Q: The target is the immunity protein 35 domain-containing protein from Chitinophagaceae, or perhaps one domain of it: MLNFEQAKVIALSKLKEIENEAKIRLAFFENDTLSFDYGWVFFYQSEEFVKTGDTQNMIGGNAPILIDKYDGNIYLTGTRKDIKEYVKIYSEFKKTWLS
The starting antibody, heavy then light variable domain, each numbered sequentially along its own chain: VH: QVQLQESGPGLVAPSQSLSITCTVSGFSLTSYPVNWVRQPPGKGLEWLGMIFVNGVTSYNSALKSRLSISKDNSKSQVFLKMNSLHTDDTARYYCARQNSPRLDYWGQGTTVTVSS VL: DIVLTQSPASLSASVGETVTITCRASGNAGKEFAWYQQKQGKSPQLLVYYVSKLADGVPSRFSGSGSGTQYSLKINSLQPDDFGSYYCQHIGETHTFGGGTKLEIK

The two are predicted to dock like this:
């Protein structure tokens, strides 16, 4: 099972991929990371918004990054539902289907 | 049909290094972690370590300085290396697939004898 | 790291009896807890995971229970095929096995 620091390294690597593809500097909301039964969810925005709170710097499509603590897989959630619903769906899939 | 198969040297001298290969089929190493477990003759199971799908590793704290786990996803192979062998390292060595919190498929194991 | 103390180390029982194997954890082990069966000369096989969930194909006479630091595996109506060794496991940042219980028929 991953620990939090290992999961954060994985999530940061994924964030750098998204950053390179979008050509926008990104950062995590370090204090908002959600812990749940199967791992963690990392929230991000543009680096400038994270630093300044200036809504002119907000980006869309910033699906939170879910890291599974058992296998280390990366799952992009979404922005259409409350994050608790994505976590519930993911947890039920892992519990029922034993992926 | 998920399968794991260990291949090792059989007999190794003390102070040398052990290398064991786990070849997997029926699943991808990008989807499931693999664990290494050993069992000395007539003794219990001892977890050695694991490799996560992204290549991160975790090791038994007592053995960490002597262990290295790596993999080649394209060859479906996981590698265990153990340095500075002693006779106490004589055991049957298993690899096993991790599915969330459980080791659901195990190889048949390979016996390694450390003797001069 | 969590240390698991498994008891008894060996157990003799008759066919049809009910046996219980216990595992004590040195700290809160939560739900990341499993049991394995190993028959003589074979690889270990998963019996129970998430404390109480049976692996596919495991008979309902096997049951797991526990929380915190106390965990148990119960085998009702012991069958001849149940001989072998049983191991508890905690799945944390490192994995830990108990010392094992050898189950022999009288």
């Amino acid at each position: 099972m991953l620990n939090f620091e290992q999961a954060k390294v994985i999530a940061l690597s994924k964030l750098k991929e998204i950053e390179n593809e979008a050509k926008i500097r990104l950062a995590f909301f370090e204090n908002d990371t959600l812990s749940f039964d199967y791992g963690w969810v990392f929230f991000y925005q543009s680096e400038e918004f994270v630093k300044t709170g200036d809504t002119q710097n907000m980006i869309g499509g910033n699906a939170p990054i879910l890291i599974d603590k058992y296998d280390g897989n990366i799952y992009l959630t979404g922005t259409r539902k409350d994050i608790k619903e994505y976590v519930k769906i993911y947890s039920e899939f892992k519990k029922t289907w034993l992926s | 049909q998920v399968q794991l198969q260990e291949s090792g040297p059989g007999l190794v001298a003390p102070s040398q290094s052990l290398s064991i290969t786990c070849t997997v089929s029926g699943f991808s190493l990008t989807s499931y972690p693999v664990n290494w477990v050993r069992q000395p003759p007539g003794k219990g199971l001892e977890w050695l370590g694991m490799i996560f799908v992204n290549g991160v590793t975790s090791y038994n704290s007592a053995l960490k300085s002597r262990l290295s786990i790596s993999k080649d996803n394209s060859k479906s192979q996981v590698f265990l290396k153990m340095n500075s062998l002693h006779t106490d390292d004589t055991a049957r060595y298993y690899c096993a697939r991790q599915n969330s919190p459980r080791l659901d498929y195990w190889g048949q194991g390979t016996t390694v004898t450390v003797s001069s | 790291d969590i240390v698991l103390t498994q008891s008894p180390a060996s157990l003799s029982a008759s066919v049809g009896e009910t046996v219980t194997i216990t595992c004590r954890a040195s700290g809160n082990a939560g739900k990341e807890f499993a049991w394995y069966q190993q028959k003589q000369g074979k690889s270990p096989q998963l019996l129970v995971y998430y404390v109480s969930k049976l692996a596919d194909g495991v008979p309902s006479r096997f049951s797991g229970s526990g929380s915190g630091t106390q965990y148990s595996l119960k085998i009702n109506s012991l069958q001849p095929d149940d001989f072998g060794s049983y191991y508890c496991q905690h799945i944390g940042e490192t994995h830990t096995f108990g010392g094992g219980t050898k189950l022999e028929i009288k």
Every structure and effect discussed here is computed by a prediction model, not measured, and real binding may differ. Take the starting antibody as the baseline. Is binding to the target predicted to be worse or better with N to K at position 54 of the heavy chain?

A: Better, by the prediction, so K54 joins the baseline. The residue sits in CDR-H2, where heavy N54 packs against the target's I10. Heavy K54 keeps that contact and adds the target's I74, probably because lysine's longer chain reaches further. Nearby, heavy T57 (through its backbone) and heavy S58 gain hydrogen bonds to the target's Q6. Light K31 loses its salt bridge with the target's D37, a loss the mutant appears to absorb.

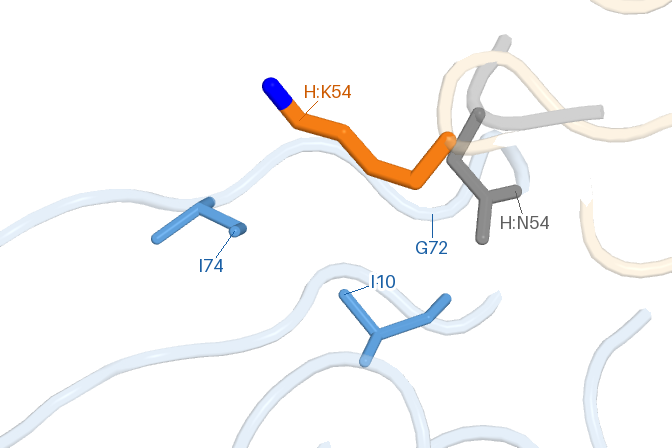
Heavy N54K, with the old side chain in gray, the new one in orange and the target's I10, G72 and I74 in blue. These views use one predicted model apiece and draw its polar contacts as dashes; the text goes by what most predictions agree on, which may be fewer bonds.

Q: Next, two substitutions together: T to G at position 30 of the heavy chain and G to N at position 92 of the light chain. Is this mutant predicted to bind the target more strongly?

A: No, it is predicted to bind more weakly, and the baseline stays as it was. Heavy position 30, in CDR-H1, only grazes the target's N73 with either residue. Light position 92, in CDR-L3, bonds backbone to backbone with the target's M1, and N92 keeps that bond. The contacts therefore don't explain the drop, and nothing here shows which substitution causes it.

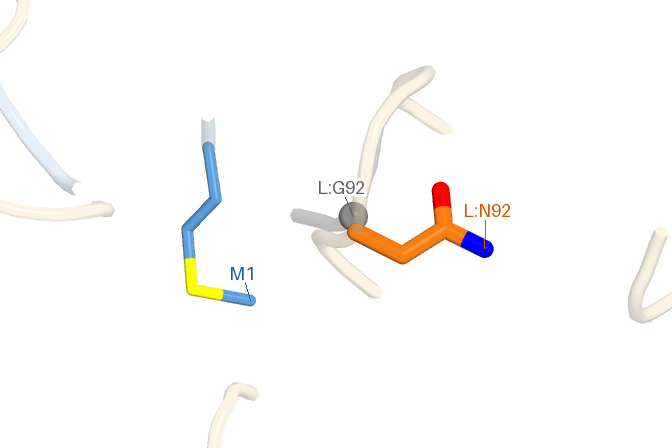
Light G92N beside the target's M1.

Q: Characterise the predicted binding outcome of S to F at position 100 together with L to M at position 103, both in the heavy chain.

A: Improved binding, as modelled, and both substitutions enter the baseline. They lie in CDR-H3. Heavy S100 packs only on the target's Y70, whereas heavy F100 spreads over the target's Y38, Y70, K94, W97 and L98. A large aromatic side chain plausibly suits this largely aromatic and nonpolar patch. The gain comes despite the loss of a hydrogen bond from heavy Q98 to the backbone of Y70, and of heavy P101's packing on Y70. Position 103 makes no steady contact with the target before or after, but the pair is tested as one, so the credit can't be divided.

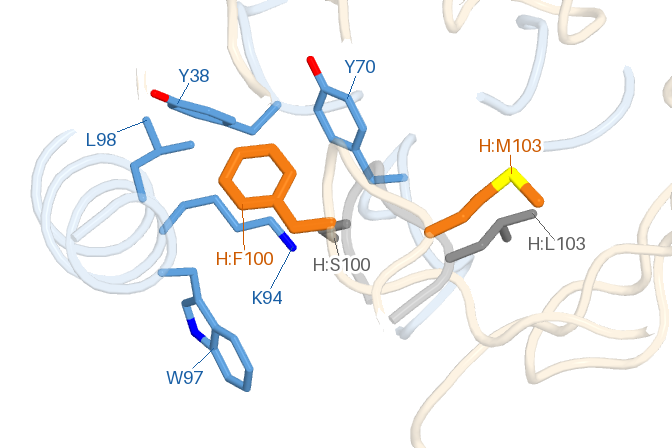
Heavy S100F and L103M, with the target's Y38, Y70, K94, W97 and L98.

Q: Would you please tell me where the mutant with F to V at position 52 of the heavy chain is predicted to stand relative to the baseline in terms of binding the target?

A: Far behind the baseline, which is kept. Heavy F52, in CDR-H2, packs on the target's M1, L2, Y70 and D71. With V52 the model no longer settles on a reliable arrangement, so there are no new contacts to compare. Valine is nonpolar too, but it is smaller and has no aromatic ring, so it probably cannot fill the same role.

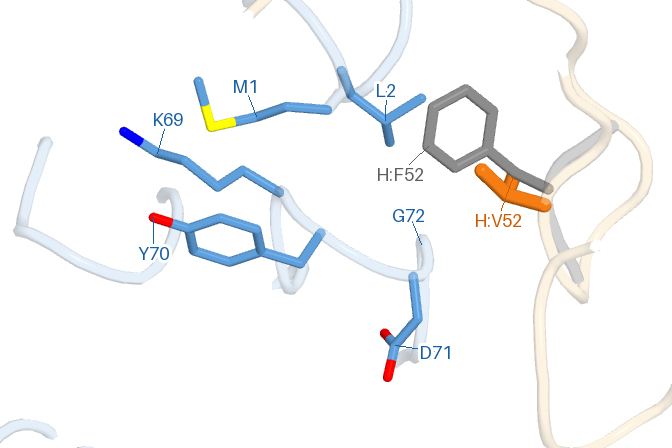
Heavy F52V, with the target's M1, L2, K69, Y70, D71 and G72.

Q: At the same heavy position, is binding to the target predicted to be worse or better with F to S at position 52?

A: Much worse, according to the prediction, so F52 remains. The starting point is the same: an aromatic ring against the target's M1, L2, Y70 and D71. Serine is small and polar, a poor expected match for the nonpolar part of that surface. Again the placement of the mutant is too uncertain for its contacts to be read.

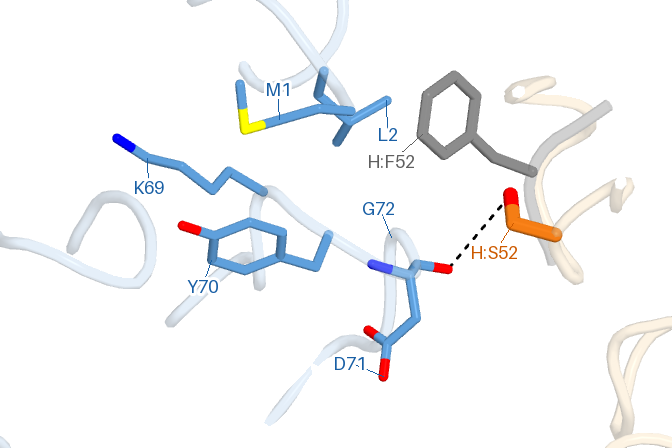
Heavy F52S, with the target's M1, L2, K69, Y70, D71 and G72.

Q: Is the mutant with S to N at position 31 of the heavy chain predicted to bind the target more strongly?

A: No, its predicted binding is comparable, and the baseline is unchanged. Heavy S31, in CDR-H1, just brushes the target's N73, while N31 just brushes the target's D71. Both side chains are polar and neither makes a substantial contact, which probably explains why the exchange matters so little.

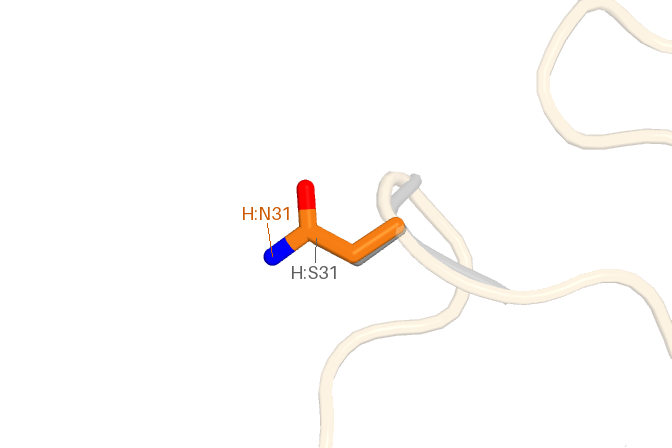
Heavy S31N, with no target residue close enough to be drawn.

Q: Characterise the predicted binding outcome of F to R at position 100 of the heavy chain.

A: Impaired binding, in the model's estimate, so F100 stays. Heavy R100 still packs on the target's Y38, Y70 and L98 but no longer on K94 or W97. Arginine is not aromatic, and its positive charge is likely unwelcome near the target's K94, which is also positive. Because this substitution is made alone, it supports phenylalanine over arginine at this CDR-H3 position.

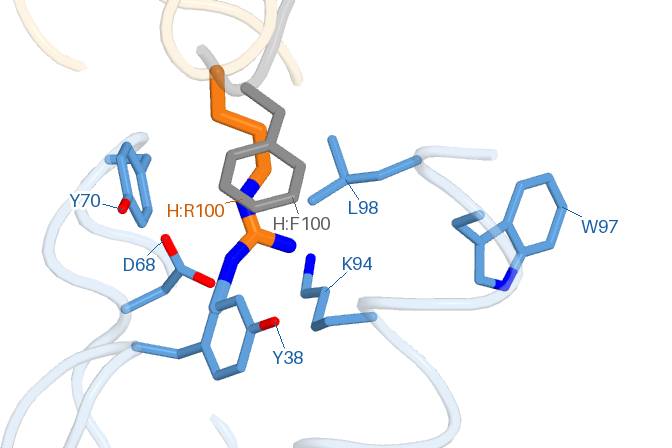
Heavy F100R, with the target's Y38, D68, Y70, K94, W97 and L98.

Q: Would you please tell me where the mutant with F to L at position 52 of the heavy chain is predicted to stand relative to the baseline in terms of binding the target?

A: Far behind it, so the baseline holds. Leucine is a telling replacement for heavy F52 because it is nonpolar and fairly large, yet the model still finds no dependable arrangement against the target. Nonpolar character alone therefore seems insufficient over M1, L2, Y70 and D71, and the aromatic ring itself probably matters.

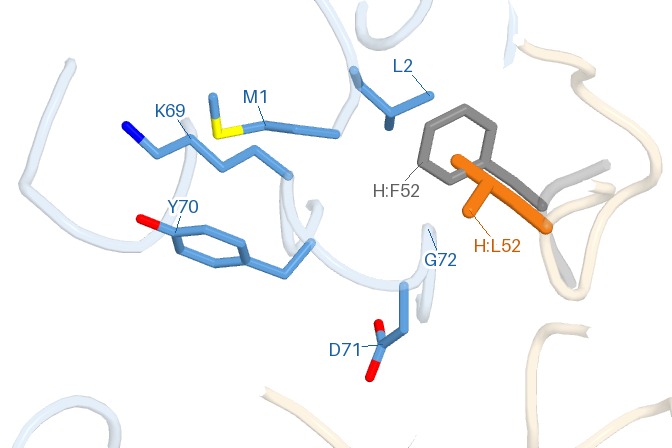
Heavy F52L, with the target's M1, L2, K69, Y70, D71 and G72.

Q: Is binding to the target predicted to be worse or better with Y to T at position 32 and P to R at position 33, both in the heavy chain?

A: Much worse, on the model's reckoning, and neither substitution is kept. In CDR-H1, heavy Y32 grazes the target's W97 and heavy P33 packs on the target's D71. Arginine's positive charge might be expected to favor negative D71, but any such attraction does not rescue this mutant. Its pose is unreliable, and the two changes can't be separated.

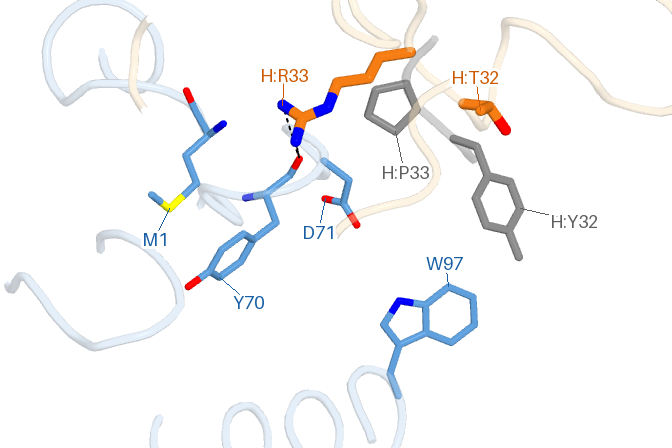
Heavy Y32T and P33R, with the target's M1, Y70, D71 and W97.

Q: Is the mutant with K to R at position 54 of the heavy chain predicted to bind the target more strongly?

A: No, it is predicted to bind far more weakly, and K54 stays. Heavy K54 packs on the target's I10 and I74. Arginine is also long and positively charged, so neither length nor charge accounts for the result. With no trustworthy pose for R54, the contacts offer no reason either. The lesson is simply that similar residues need not be interchangeable here.

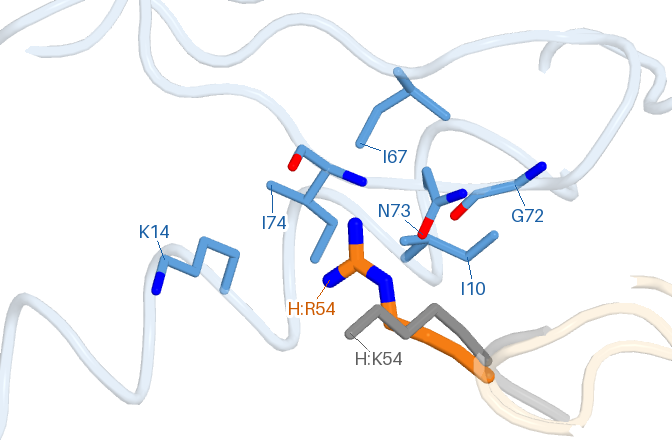
Heavy K54R laid onto the earlier design's pose, with the target's I10, K14, I67, G72, N73 and I74.

Q: Characterise the predicted binding outcome of P to R at position 101 of the heavy chain.

A: Improved binding, as predicted, and R101 enters the baseline. In CDR-H3, heavy P101 packs on the target's L98, while R101 packs on the target's Y70 instead. A long side chain with polar, charged groups may suit Y70, which is both aromatic and polar, better than compact proline does. The gain has a price: heavy F100 loses its contact with the target's W97, and light Y50 loses its packing on L98.

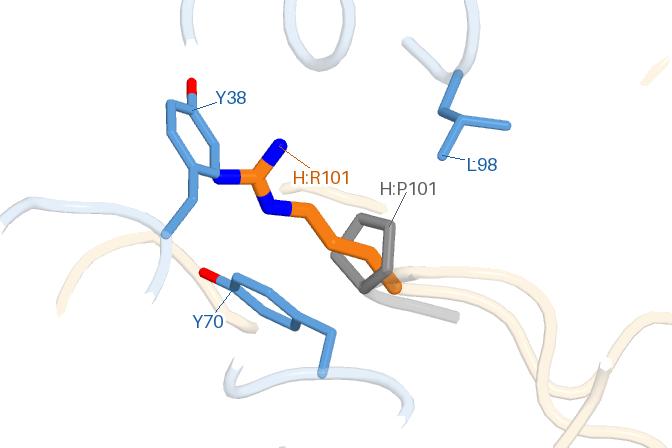
Heavy P101R, with the target's Y38, Y70 and L98.

Q: Would you please tell me where the mutant with P to F at position 33 and F to Y at position 100, both in the heavy chain, is predicted to stand relative to the baseline in terms of binding the target?

A: Far behind the baseline, which keeps P33 and F100. Heavy P33 packs on the target's D71, and heavy F100 on the target's Y38, Y70, K94 and L98. The first substitution puts a bulky aromatic group in place of a compact residue; the second adds only a hydroxyl group to an aromatic one. The mutant has no confidently modelled interface, so the blame can't be assigned to either.

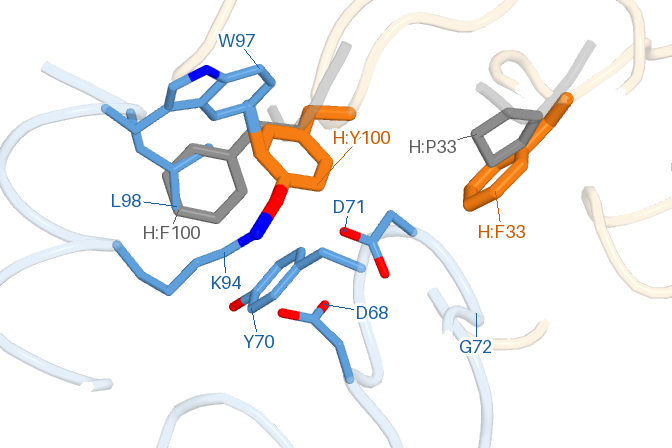
Heavy P33F and F100Y, with the target's D68, Y70, D71, G72, K94, W97 and L98.

Q: Is binding to the target predicted to be worse or better with H to F at position 95 of the light chain?

A: Neither; predicted binding is about the same, and the baseline is retained. Light position 95, in CDR-L3, lies at the fringe of the contact with the target's M1, and both histidine and phenylalanine only skim it. With so little contact to alter, a small effect is unsurprising.

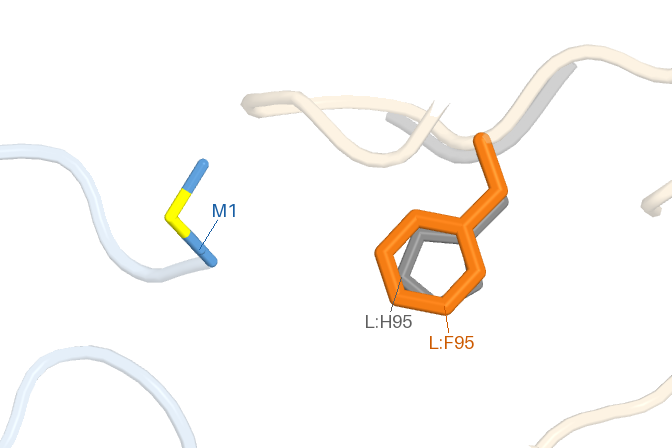
Light H95F beside the target's M1.

Q: Is the mutant with R to M at position 102 of the heavy chain and I to L at position 91 of the light chain predicted to bind the target more strongly?

A: Yes, it is predicted to bind more strongly, and both substitutions join the baseline. In CDR-H3, heavy R102 merely skims the target's L98, whereas M102 packs on it, a plausible match of nonpolar side chains. In CDR-L3, light position 91 stays at the edge of the target's M1 with either residue. The target's W97 is also better engaged: heavy Y32 and F100 pack on it, and heavy N99 hydrogen-bonds to it. The two substitutions share the credit, since neither is tested alone.

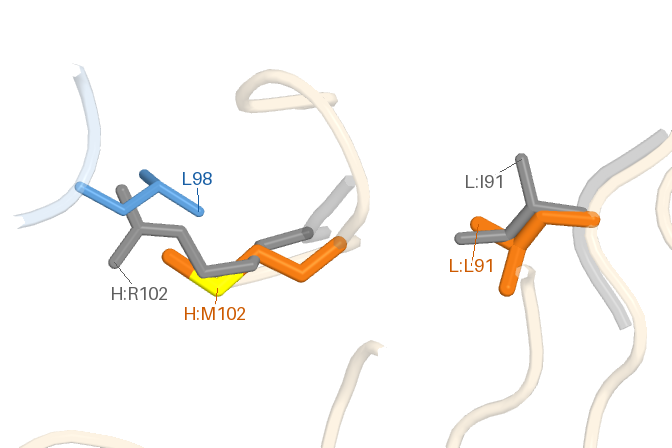
Heavy R102M and light I91L, with the target's L98.

Q: Characterise the predicted binding outcome of L to T at position 91 together with E to Y at position 93, both in the light chain.

A: Severely impaired binding, by the model's estimate, so L91 and E93 remain. Both residues belong to CDR-L3: light L91 lightly touches the target's M1, and light E93 packs on the target's N3. The mutant swaps a nonpolar side chain for a polar one and a charged one for an aromatic one. The model cannot place the result with confidence, and which change does the harm is unknown.

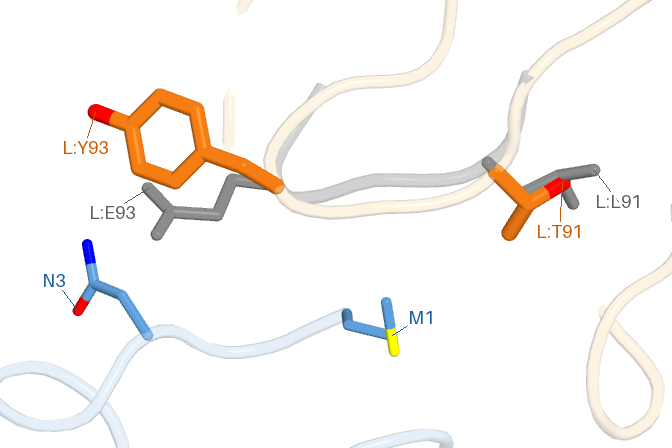
Light L91T and E93Y laid onto the earlier design's pose, with the target's M1 and N3.

Q: Would you please tell me where the mutant with F to R at position 52 of the heavy chain is predicted to stand relative to the baseline in terms of binding the target?

A: Far behind, and F52 is retained. Arginine is large, so size alone does not make up for losing phenylalanine's nonpolar, aromatic character against the target's M1, L2, Y70 and D71. As with valine, serine and leucine at this position, no reliable pose emerges.

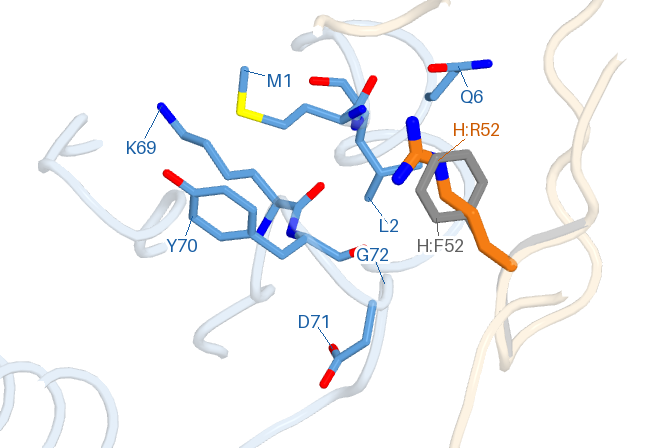
Heavy F52R laid onto the earlier design's pose, with the target's M1, L2, Q6, K69, Y70, D71 and G72.

Q: Is binding to the target predicted to be worse or better with K to I at position 54 and R to K at position 101, both in the heavy chain?

A: Much worse, by the prediction, so the baseline stands. Heavy K54 packs on the target's I10 and I74, while heavy R101 packs on the target's Y70 and hydrogen-bonds to it. Isoleucine removes the charge at 54, and lysine keeps the charge at 101 without arginine's larger polar group. Neither is tested alone, and the mutant's pose is too uncertain to show which matters more.

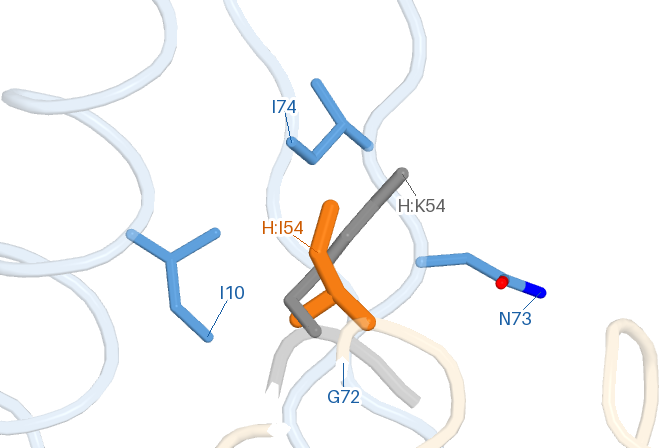
Heavy K54I, with the target's I10, G72, N73 and I74.

Q: Is the mutant with R to T at position 101 of the heavy chain predicted to bind the target more strongly?

A: No, it is predicted to bind far more weakly, and R101 stays. Heavy T101 still packs on the target's Y70 but loses the hydrogen bond to it, probably because threonine is too short. Other contacts go as well: heavy N99's hydrogen bond to the target's W97, heavy F100's packing on W97 and heavy M102's packing on the target's L98.

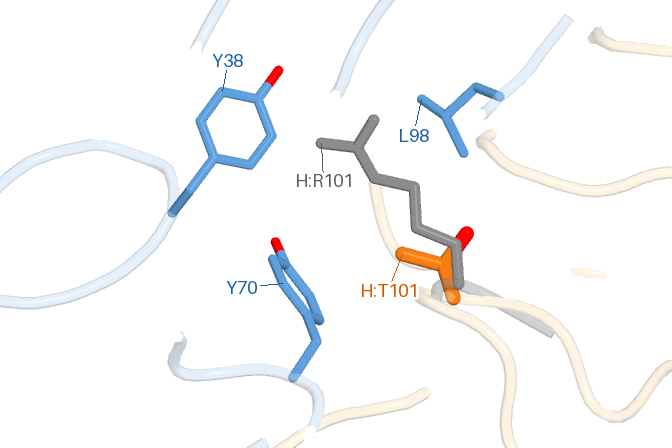
Heavy R101T, with the target's Y38, Y70 and L98.

Q: Which design is the overall best, and how does it compare with the start?

A: The best is the baseline as it now stands, carrying N54K, S100F, P101R, R102M and L103M in the heavy chain and I91L in the light chain. It is predicted to bind far more strongly than the starting antibody. Its sequence, heavy then light: VH: QVQLQESGPGLVAPSQSLSITCTVSGFSLTSYPVNWVRQPPGKGLEWLGMIFVKGVTSYNSALKSRLSISKDNSKSQVFLKMNSLHTDDTARYYCARQNFRMMDYWGQGTTVTVSS VL: DIVLTQSPASLSASVGETVTITCRASGNAGKEFAWYQQKQGKSPQLLVYYVSKLADGVPSRFSGSGSGTQYSLKINSLQPDDFGSYYCQHLGETHTFGGGTKLEIK

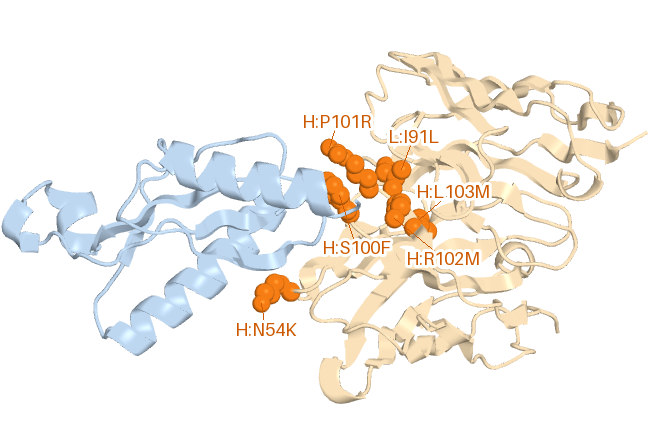
The whole final complex, with the target in pale blue, the binder in pale orange and the side chains that differ from the start as orange spheres.

Q: What, then, does this target want from a binder?

A: The predictions favor an aromatic anchor at heavy 52, over the target's M1, L2, Y70 and D71. Valine, serine, leucine and arginine are all expected to be far weaker there, so it is the position to leave alone. Beside it, heavy 54 favors lysine against the target's I10 and I74: asparagine is predicted to be weaker and arginine far weaker, while isoleucine fails only in a pair.

In CDR-H3, heavy 100 favors phenylalanine across the target's Y38, Y70, K94, W97 and L98. Arginine is predicted to be worse, and tyrosine remains unresolved because it was paired with a change at 33. Heavy 101 favors arginine, which can both pack on and hydrogen-bond to the target's Y70. Proline is predicted to be weaker and threonine far weaker; lysine is tested only in a failed pair. Nonpolar methionine at heavy 102 suits the target's L98, though its benefit is shared with light L91.

Heavy P33, against the target's D71, is best kept for now, although both replacements were tested with partners. The same caution covers light G92 and E93, near the target's M1 and N3. Heavy 31 and light 95 appear tolerant, so they offer room for change but little expected gain.